Editing a nanobody against a YCII-related protein

The surface that the binder covers is mostly helical, with a few loop residues alongside, and it mixes small, hydrophobic and charged side chains. It belongs to a YCII-related domain-containing protein from Pseudomonadota. The binder is a 122-residue nanobody with three variable loops, CDR1 to CDR3, set in a framework.

Target sequence: MFVVLLTYTKPMDAVEAVRGIHREFLDRLYQQDILLASGPQIPKTGGVLIARGGRSKDELMDILREDPFYIQDMATYNIIEFDPVKHHAAIKDLL

Starting nanobody: QVQLQESGGGLVQAGDSLRLSCTTSGSTSNILAMGWFRQAPGEEREFGASIDYKGIIDYADSVKGRFTISRDNAKNTVYLQMNSLKAEDTAVYYCAAVLTSRSRPSDFEIYWGQGTQVTVSS

Backbone model:
Amino acid sequence: MFVVLLTYTKPMDAVEAVRGIHREFLDRLYQQDILLASGPQIPKTGGVLIARGGRSKDELMDILREDPFYIQDMATYNIIEFDPVKHHAAIKDLL
Amino acid sequence: QVQLQESGGGLVQAGDSLRLSCTTSGSTSNILAMGWFRQAPGEEREFGASIDYKGIIDYADSVKGRFTISRDNAKNTVYLQMNSLKAEDTAVYYCAAVLTSRSRPSDFEIYWGQGTQVTVSS
Repeated sequence: MFVVLLTYTKPMDAVEAVRGIHREFLDRLYQQDILLASGPQIPKTGGVLIARGGRSKDELMDILREDPFYIQDMATYNIIEFDPVKHHAAIKDLL
Repeated sequence: QVQLQESGGGLVQAGDSLRLSCTTSGSTSNILAMGWFRQAPGEEREFGASIDYKGIIDYADSVKGRFTISRDNAKNTVYLQMNSLKAEDTAVYYCAAVLTSRSRPSDFEIYWGQGTQVTVSS
């Protein structure tokens, strides 16, 4: 599984004004069964994506390079790969 | 370079509707998105709604279902239709435009209008 940490590199007002194209990109990743969850950090210094396993970190980064937020340099991306050795039974088939 | 002119603010009663307009002039060919933000007295400016160059719309949770953003490209105008207004909607409303830089395409600039006051009395 992956945790992707986005850190905003532009003012929050600009990020919010263009967030729709980022959300449209994420919708495509949900449709491809790549993402499990996503949302703003608290406080809103960036975002978090939760991605399924089955790809390498490099393959996931290649996909994420198509994000309008990446292309427009709205955020930096930090990908953390982990082995979900313990997990809630409800998500066993989503890993 | 780009200039934003808001209009349509005023004093209304709770439950009323109001329509704000934002007309752009100057260099508009590189606008990525336009939006509406608001600032109540003593508060930070907050996001309300946006529409990007592809027509993708986004709303803050606090206004979703009550506010509608729209665009008329022939008039270079973005509208905010505000329905079922509440006292907590009282704020200065700012139009914003996000533009790309042609010399550095990854760079953004954000431009603000002067703001228009919306006051909702109970």

All structures and outcomes here are computational predictions, and none has been checked by experiment. Residues are numbered sequentially along each chain, without an antibody numbering scheme. Every edit is made in the nanobody, and each trial is compared with the parent sequence, the best design up to that point. The starting design has no reliably predicted position on the target.

Trial 1. F108L replaces an aromatic ring in CDR3 with a smaller aliphatic side chain. With the binder unplaced, Phe108 has no contacts that can be assigned. The variant ranks about level with the parent sequence, and the edit is dropped. The binder still has no reliable placement, so this says little about what the position needs.

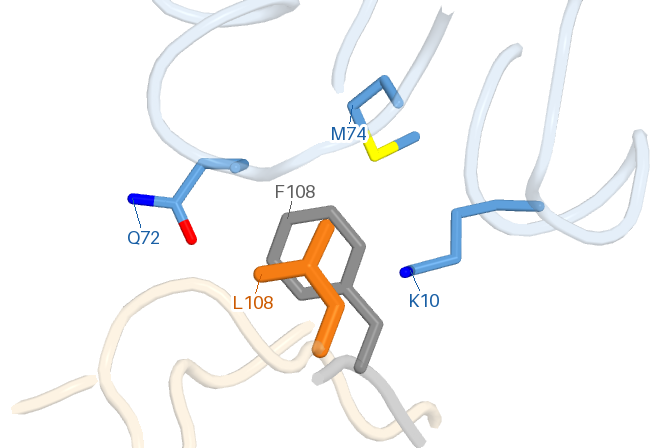
F108L near target Lys10, Gln72 and Met74, with the old side chain in gray, the new one in orange and target residues in blue. Dashes in these pictures mark polar contacts in a single prediction; the discussion ignores those that don't recur across predictions.

Trial 2. D52A removes a negative charge from CDR2, where Asp52 likewise has no assignable partner. Predicted affinity rises, and D52A enters the parent sequence. The binder now settles on the target, with Ala52 grazing target Ile21. So light a contact is unlikely to supply the gain; more plausibly, a carboxylate is costly to bury beside a hydrophobic side chain.

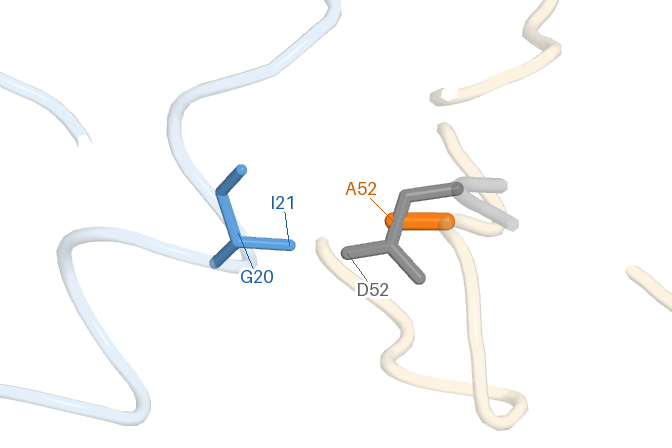
D52A beside target Gly20 and Ile21.

Trial 3. K54R exchanges one positive side chain for another in CDR2, where Lys54 has no lasting contact with the target. Predicted binding is essentially unchanged, and lysine stays. Arg54 finds no stable partner either, which fits a position facing mostly solvent.

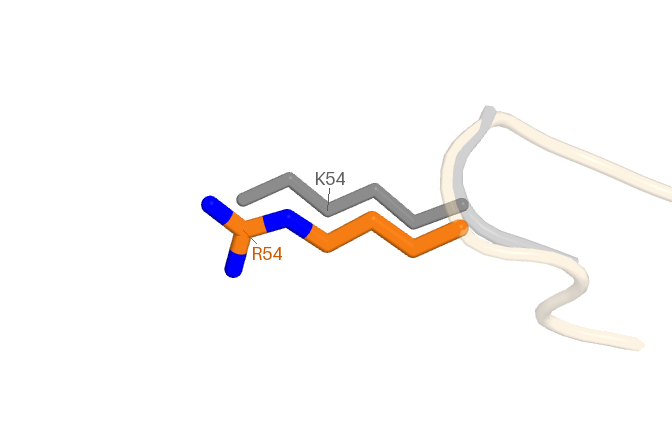
K54R, with no target residue near enough to be drawn.

Trial 4. D58P and Y59F in CDR2 are combined with D107H and F108N in CDR3. Binder Asp58 lies against target Gly20 and forms a salt bridge with Arg23, which binder Tyr59 brushes. Binder Asp107 just reaches target Lys10, and Phe108 rests on target Gln72 and Met74. Predicted affinity falls steeply, and the set is discarded. The variant can no longer be placed with confidence. Losing both a salt bridge and hydrophobic packing could explain this, but no single edit can be blamed.

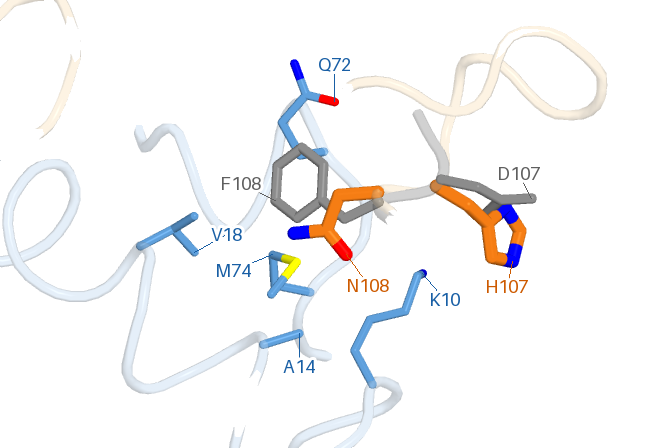
F108N and D107H laid onto the parent's pose, near target Lys10, Gln72 and Met74.

Trial 5. F108V puts a short, branched side chain in place of the CDR3 ring that rests on target Gln72 and Met74. The modelled interface improves, and F108V is carried forward. Val108 keeps the contact with Met74, while binder Leu32 now meets target Gln72 and binder Ile110 meets target Ala14. A smaller hydrophobic residue probably lets its neighbours seat more closely. The earlier leucine, tested in a binder that had no settled position, is not a fair comparison.

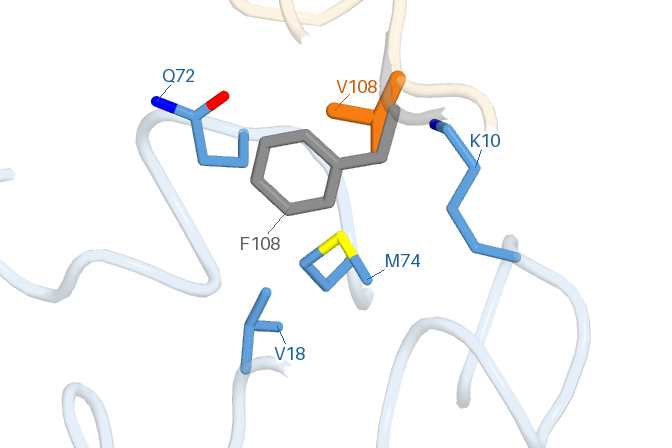
F108V among target Lys10, Val18, Gln72 and Met74.

Trial 6. L32V in CDR1 and Y53N in CDR2 come with S106G and I110R in CDR3. Binder Leu32 touches target Val18 and Gln72, Tyr53 covers target Ile21, Ser106 has a backbone hydrogen bond with target Lys10, and Ile110 lies on target Asp13 and Ala14. The variant ranks far lower and is set aside. No dependable pose remains. Shrinking or replacing hydrophobic side chains in every loop at once is a likely cause, though the individual costs are unknown.

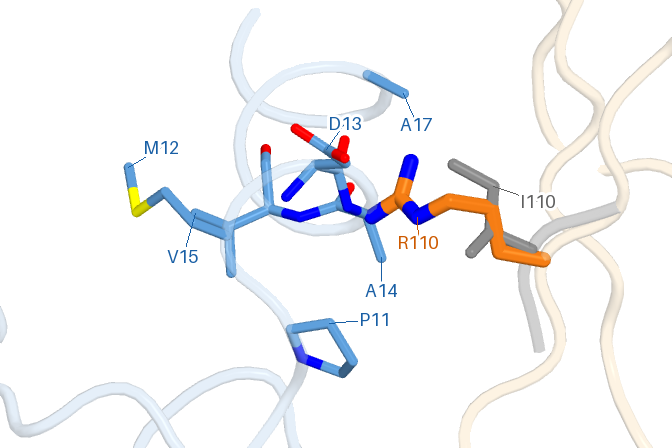
I110R laid onto the parent's pose, near target Asp13, Ala14 and Ala17.

Trial 7. The edits are A33F in CDR1, S50N in CDR2, and S106G and I110L in CDR3. Binder Ala33 touches target Val18, and Ser50 sits against target Ala17, hydrogen bonding to its backbone. Binder Ser106 and Ile110 contact target Lys10 and the Asp13–Ala14 pair, respectively. Predicted binding is much weaker, so none is kept. The binder again lacks a credible placement. Enlarging two small residues close to the helix may crowd it, but the CDR3 edits could also contribute.

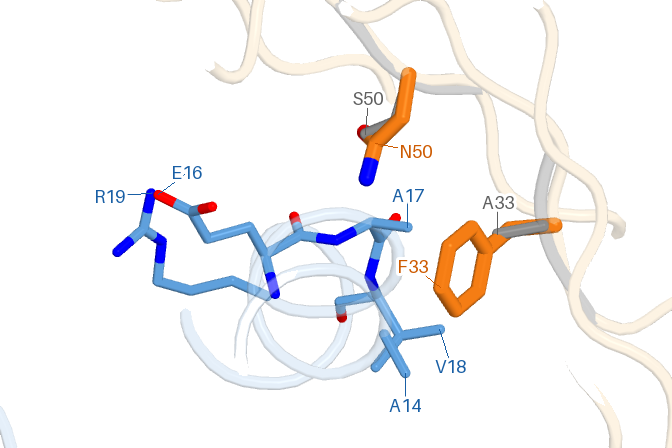
A33F and S50N laid onto the parent's pose, beside target Ala17 and Val18.

Trial 8. K54R is made again, now with Val108 in the parent sequence; CDR2 Lys54 still has no persistent target contact. The ranking barely moves, and the edit is not adopted. This time Arg54 forms a salt bridge with target Glu24, but it also approaches the positive target Arg28. Attraction and repulsion may cancel, or both may be too exposed to matter.

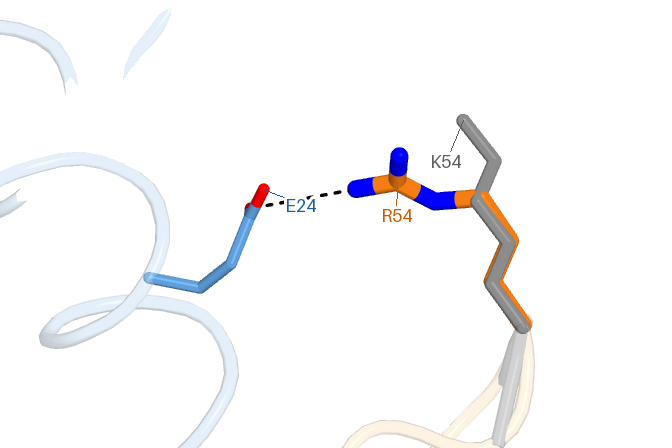
K54R beside target Glu24.

Trial 9. L32A in CDR1 accompanies V98S, P105L and V108S in CDR3. Binder Leu32 and Val98 both press on target Val18, and Leu32 also meets target Gln72. Binder Pro105 skims target Ile71 and Gln72, while Val108 rests on target Met74. The modelled interface deteriorates severely, and the parent sequence stands. The variant's position becomes uncertain. Alanine and serine offer little nonpolar surface to cover Val18 and Met74, a reasonable explanation for the group as a whole.

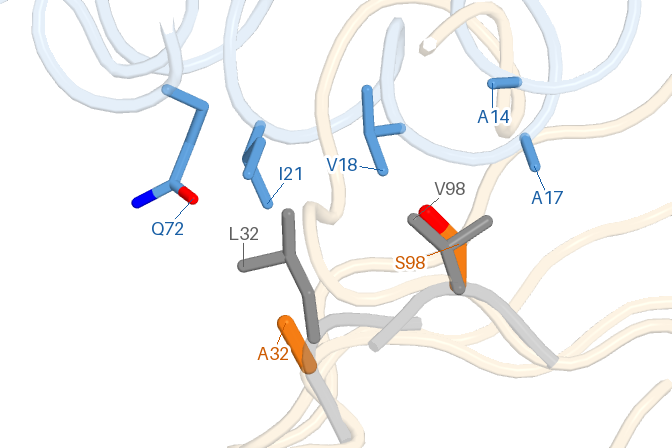
L32A and V98S laid onto the parent's pose, near target Val18, Ile21 and Gln72.

Trial 10. L32T puts a shorter, partly polar residue in CDR1, where Leu32 spans target Val18 and Gln72. Predicted affinity falls, and leucine is retained. Thr32 only grazes target Ile21 and Gln72. Binder Ala52 and Pro105 gain packing on target Ile21 and Ile71, respectively, but binder Ser106 loses its hydrogen bond to target Lys10 and Ile110 leaves target Ala14. Threonine seems too short to fill the space, and the interface shifts around it.

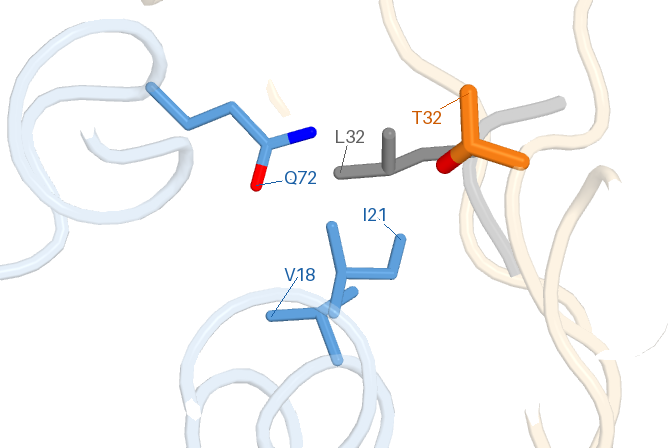
L32T among target Val18, Ile21 and Gln72.

Trial 11. I56Y introduces an aromatic ring in CDR2, where Ile56 lies across target Gly20, Ile21 and Glu24. This variant ranks lower and goes no further. Tyr56 touches the same residues, while binder Asp58 trades its packing on target Gly20 for packing on Arg23. The contacts do not clearly explain the loss; the ring may fit the helix surface less snugly.

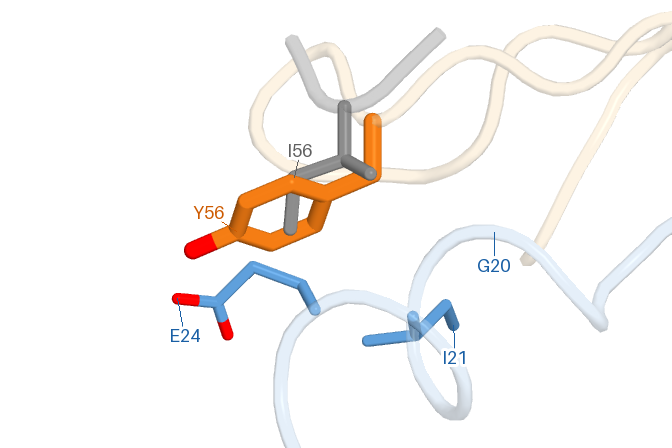
I56Y against target Gly20, Ile21 and Glu24.

Trial 12. S50N, alone this time, enlarges the CDR2 serine that touches target Ala17 and hydrogen bonds to its backbone. Predicted affinity drops sharply, and serine stays. Asn50 preserves both interactions, yet binder Val98 comes away from target Val18. The larger amide probably props the surfaces apart. This edit could account for much of the loss in trial 7.

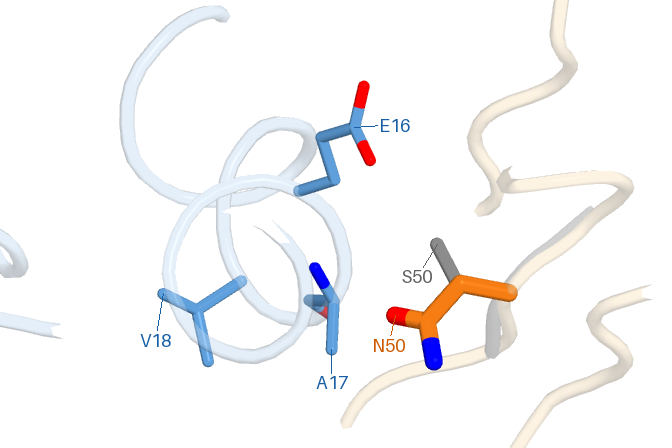
S50N beside target Glu16, Ala17 and Val18.

Trial 13. I57T makes a CDR2 side chain more polar; Ile57 has no consistent contact with the target. Predicted binding holds about steady, and the parent sequence is unchanged. Thr57 also stays clear of the target. Although it lies between two contacting residues, it presumably points away from the interface.

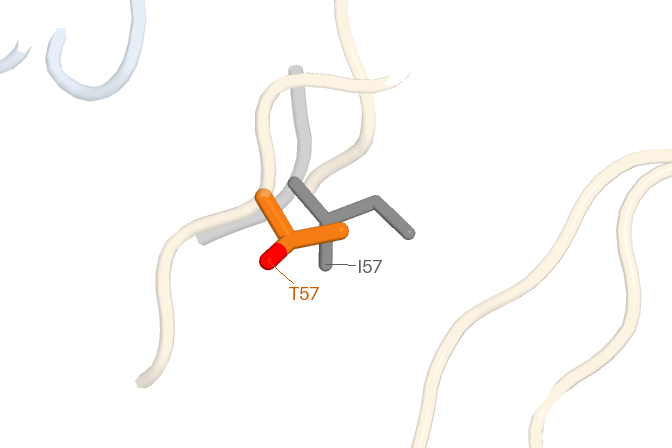
I57T, with no target residue within drawing range.

Trial 14. L32V, now by itself, shortens the CDR1 leucine on target Val18 and Gln72 while keeping it hydrophobic. Predicted binding is weaker, and the edit is rejected. Val32 barely reaches either partner, and binder Ile110 again loses target Ala14. Since valine and threonine are similar in shape and both cost something, the likely requirement is leucine's reach, beyond hydrophobicity alone.

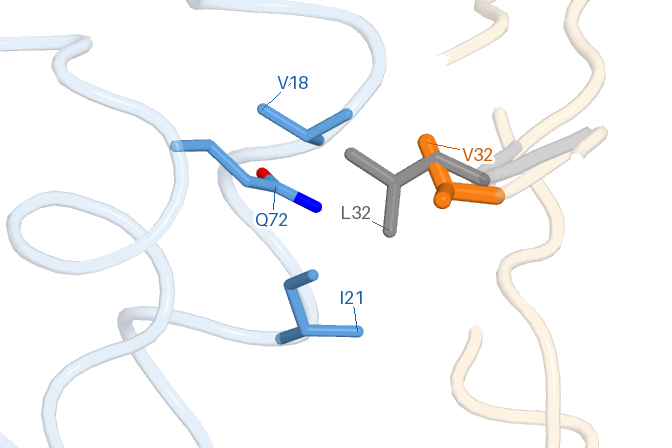
L32V among target Val18, Ile21 and Gln72.

Trial 15. P105I replaces the CDR3 proline that lightly touches target Ile71 and Gln72. The two designs rank about equally, so proline remains. Ile105 makes the same glancing contacts, suggesting that the proline ring is not essential to the shape of this loop.

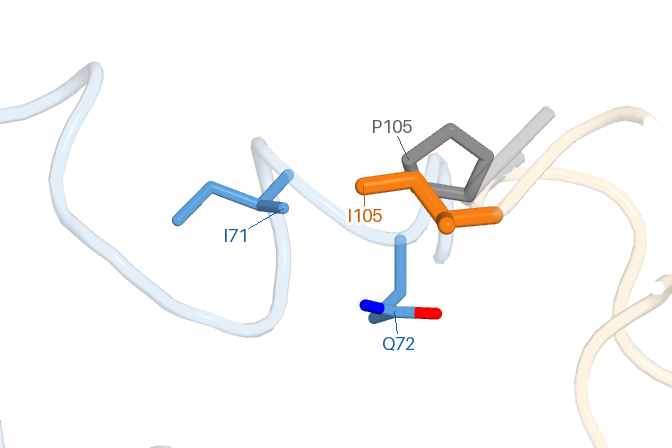
P105I beside target Ile71 and Gln72.

Trial 16. A33L in CDR1 is combined with K54R and G55D in CDR2 and L99V in CDR3. Binder Ala33 touches target Val18, while Lys54, Gly55 and Leu99 have no regular target partners. Predicted affinity rises, and all four edits join the parent sequence. Leu33 covers both target Ala17 and Val18, Arg54 sits near the like charge of target Arg28, and Asp55 and Val99 remain out of contact. Binder Tyr59 gains a backbone hydrogen bond with target Arg19, while binder Leu32 leaves Val18 and Ser50 loses its interactions with Ala17. The added packing of Leu33 is a plausible cause, but this trial cannot separate the edits.

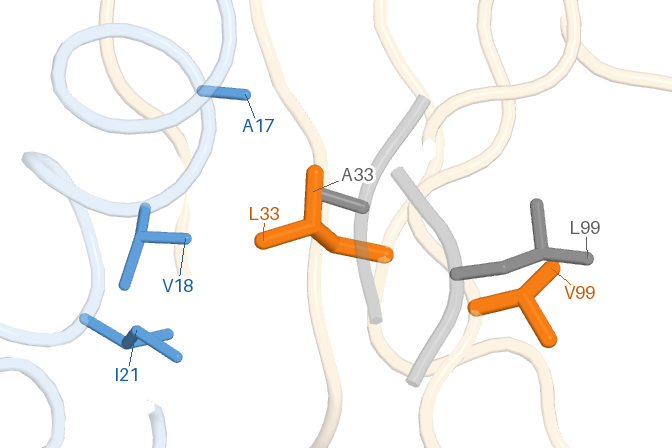
A33L and L99V near target Ala17, Val18 and Ile21.

Trial 17. P105Q places a polar amide in CDR3, where Pro105 brushes target Ile71 and Gln72. The modelled interface deteriorates, and the edit is left out. Gln105 keeps only a faint contact with Gln72. Because isoleucine was tolerated, the position may prefer a nonpolar side chain facing Ile71, although such light contacts make this tentative.

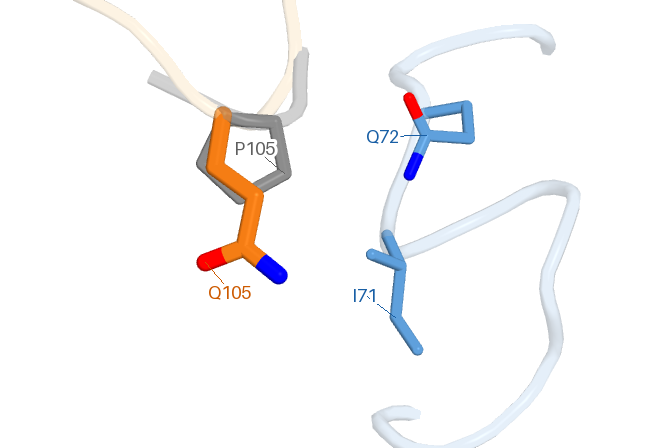
P105Q beside target Ile71 and Gln72.

Trial 18. L33A restores the original CDR1 residue in place of the leucine on target Ala17 and Val18, leaving the other recent edits intact. The variant ranks lower, so Leu33 stays. Ala33 scarcely touches those residues. Binder Leu32 returns to Val18 and Ser50 to Ala17, while Tyr59 loses its hydrogen bond with target Arg19. This reversal isolates a contribution from Leu33, whose coverage of the helix appears to be worth more than the contacts it displaces.

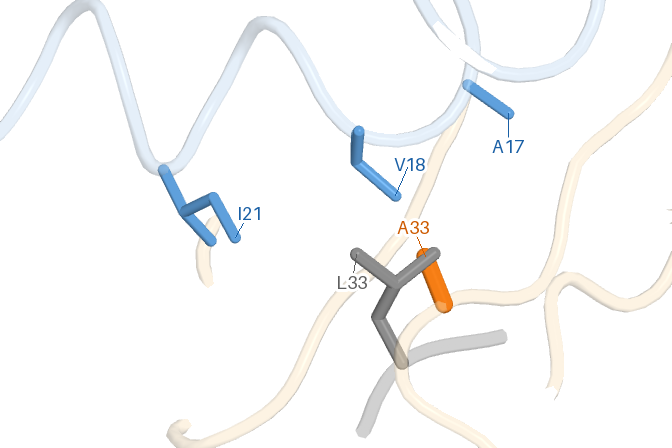
L33A near target Ala17, Val18 and Ile21.

Trial 19. I56S puts a small polar residue in CDR2, where Ile56 now rests on target Ile21 and Glu24. Predicted binding is far weaker, and isoleucine is kept. Ser56 hydrogen bonds to Glu24 but gives up the packing. Binder Tyr53 also lifts off Ile21, and Arg54 moves away from target Arg28. An exposed hydrogen bond probably cannot repay the uncovering of Ile21. Together with the tyrosine result, this suggests a need for a medium-sized aliphatic side chain.

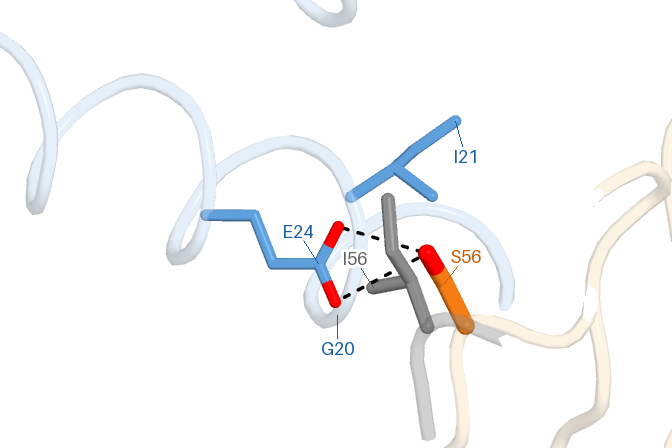
I56S beside target Gly20, Ile21 and Glu24.

The best design is the one from trial 16, carrying A33L, D52A, K54R, G55D, L99V and F108V. It ranks far higher than the start, and its interface is predicted with confidence.

Final nanobody: QVQLQESGGGLVQAGDSLRLSCTTSGSTSNILLMGWFRQAPGEEREFGASIAYRDIIDYADSVKGRFTISRDNAKNTVYLQMNSLKAEDTAVYYCAAVVTSRSRPSDVEIYWGQGTQVTVSS

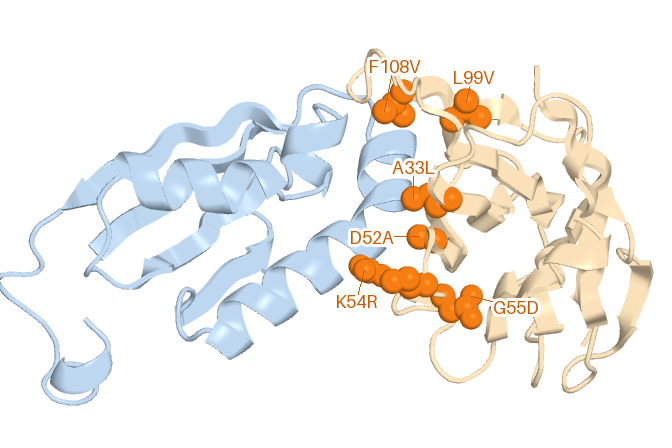
The whole final complex, with the target in pale blue, the binder in pale orange and the side chains that differ from the start as orange spheres.

The predictions favor a binder that covers the target's helical Ala17, Val18 and Ile21 with well-fitted hydrophobic side chains. Binder Leu33 lies over Ala17 and Val18, while Leu32, Tyr53 and Ile56 gather on Ile21. Leu32 also reaches target Gln72, alongside binder Val108, which covers target Met74 and is preferred to phenylalanine. Binder Ile110 lies on target Asp13 and Ala14.

Framework residues and complementary charges complete the modelled interface, though none of these contacts is tested alone. Binder Phe37 and Phe47 flank target Ala17, and binder Trp112 rests on target Asp13, which forms a salt bridge with binder Arg45. Binder Asp58 pairs with target Arg19 and Arg23, supported by the backbone hydrogen bond between binder Tyr59 and Arg19.

In the binder, the predictions favor small residues at 50 and 52, leucine at 32 and 33, isoleucine at 56, valine at 108 and a nonpolar residue at 105, while 54 and 57 tolerate the substitutions tried. They argue against aspartate at 52, asparagine at 50, shorter side chains at 32 or 33, a ring at 56, and trading hydrophobic cover of target Ile21 for a hydrogen bond.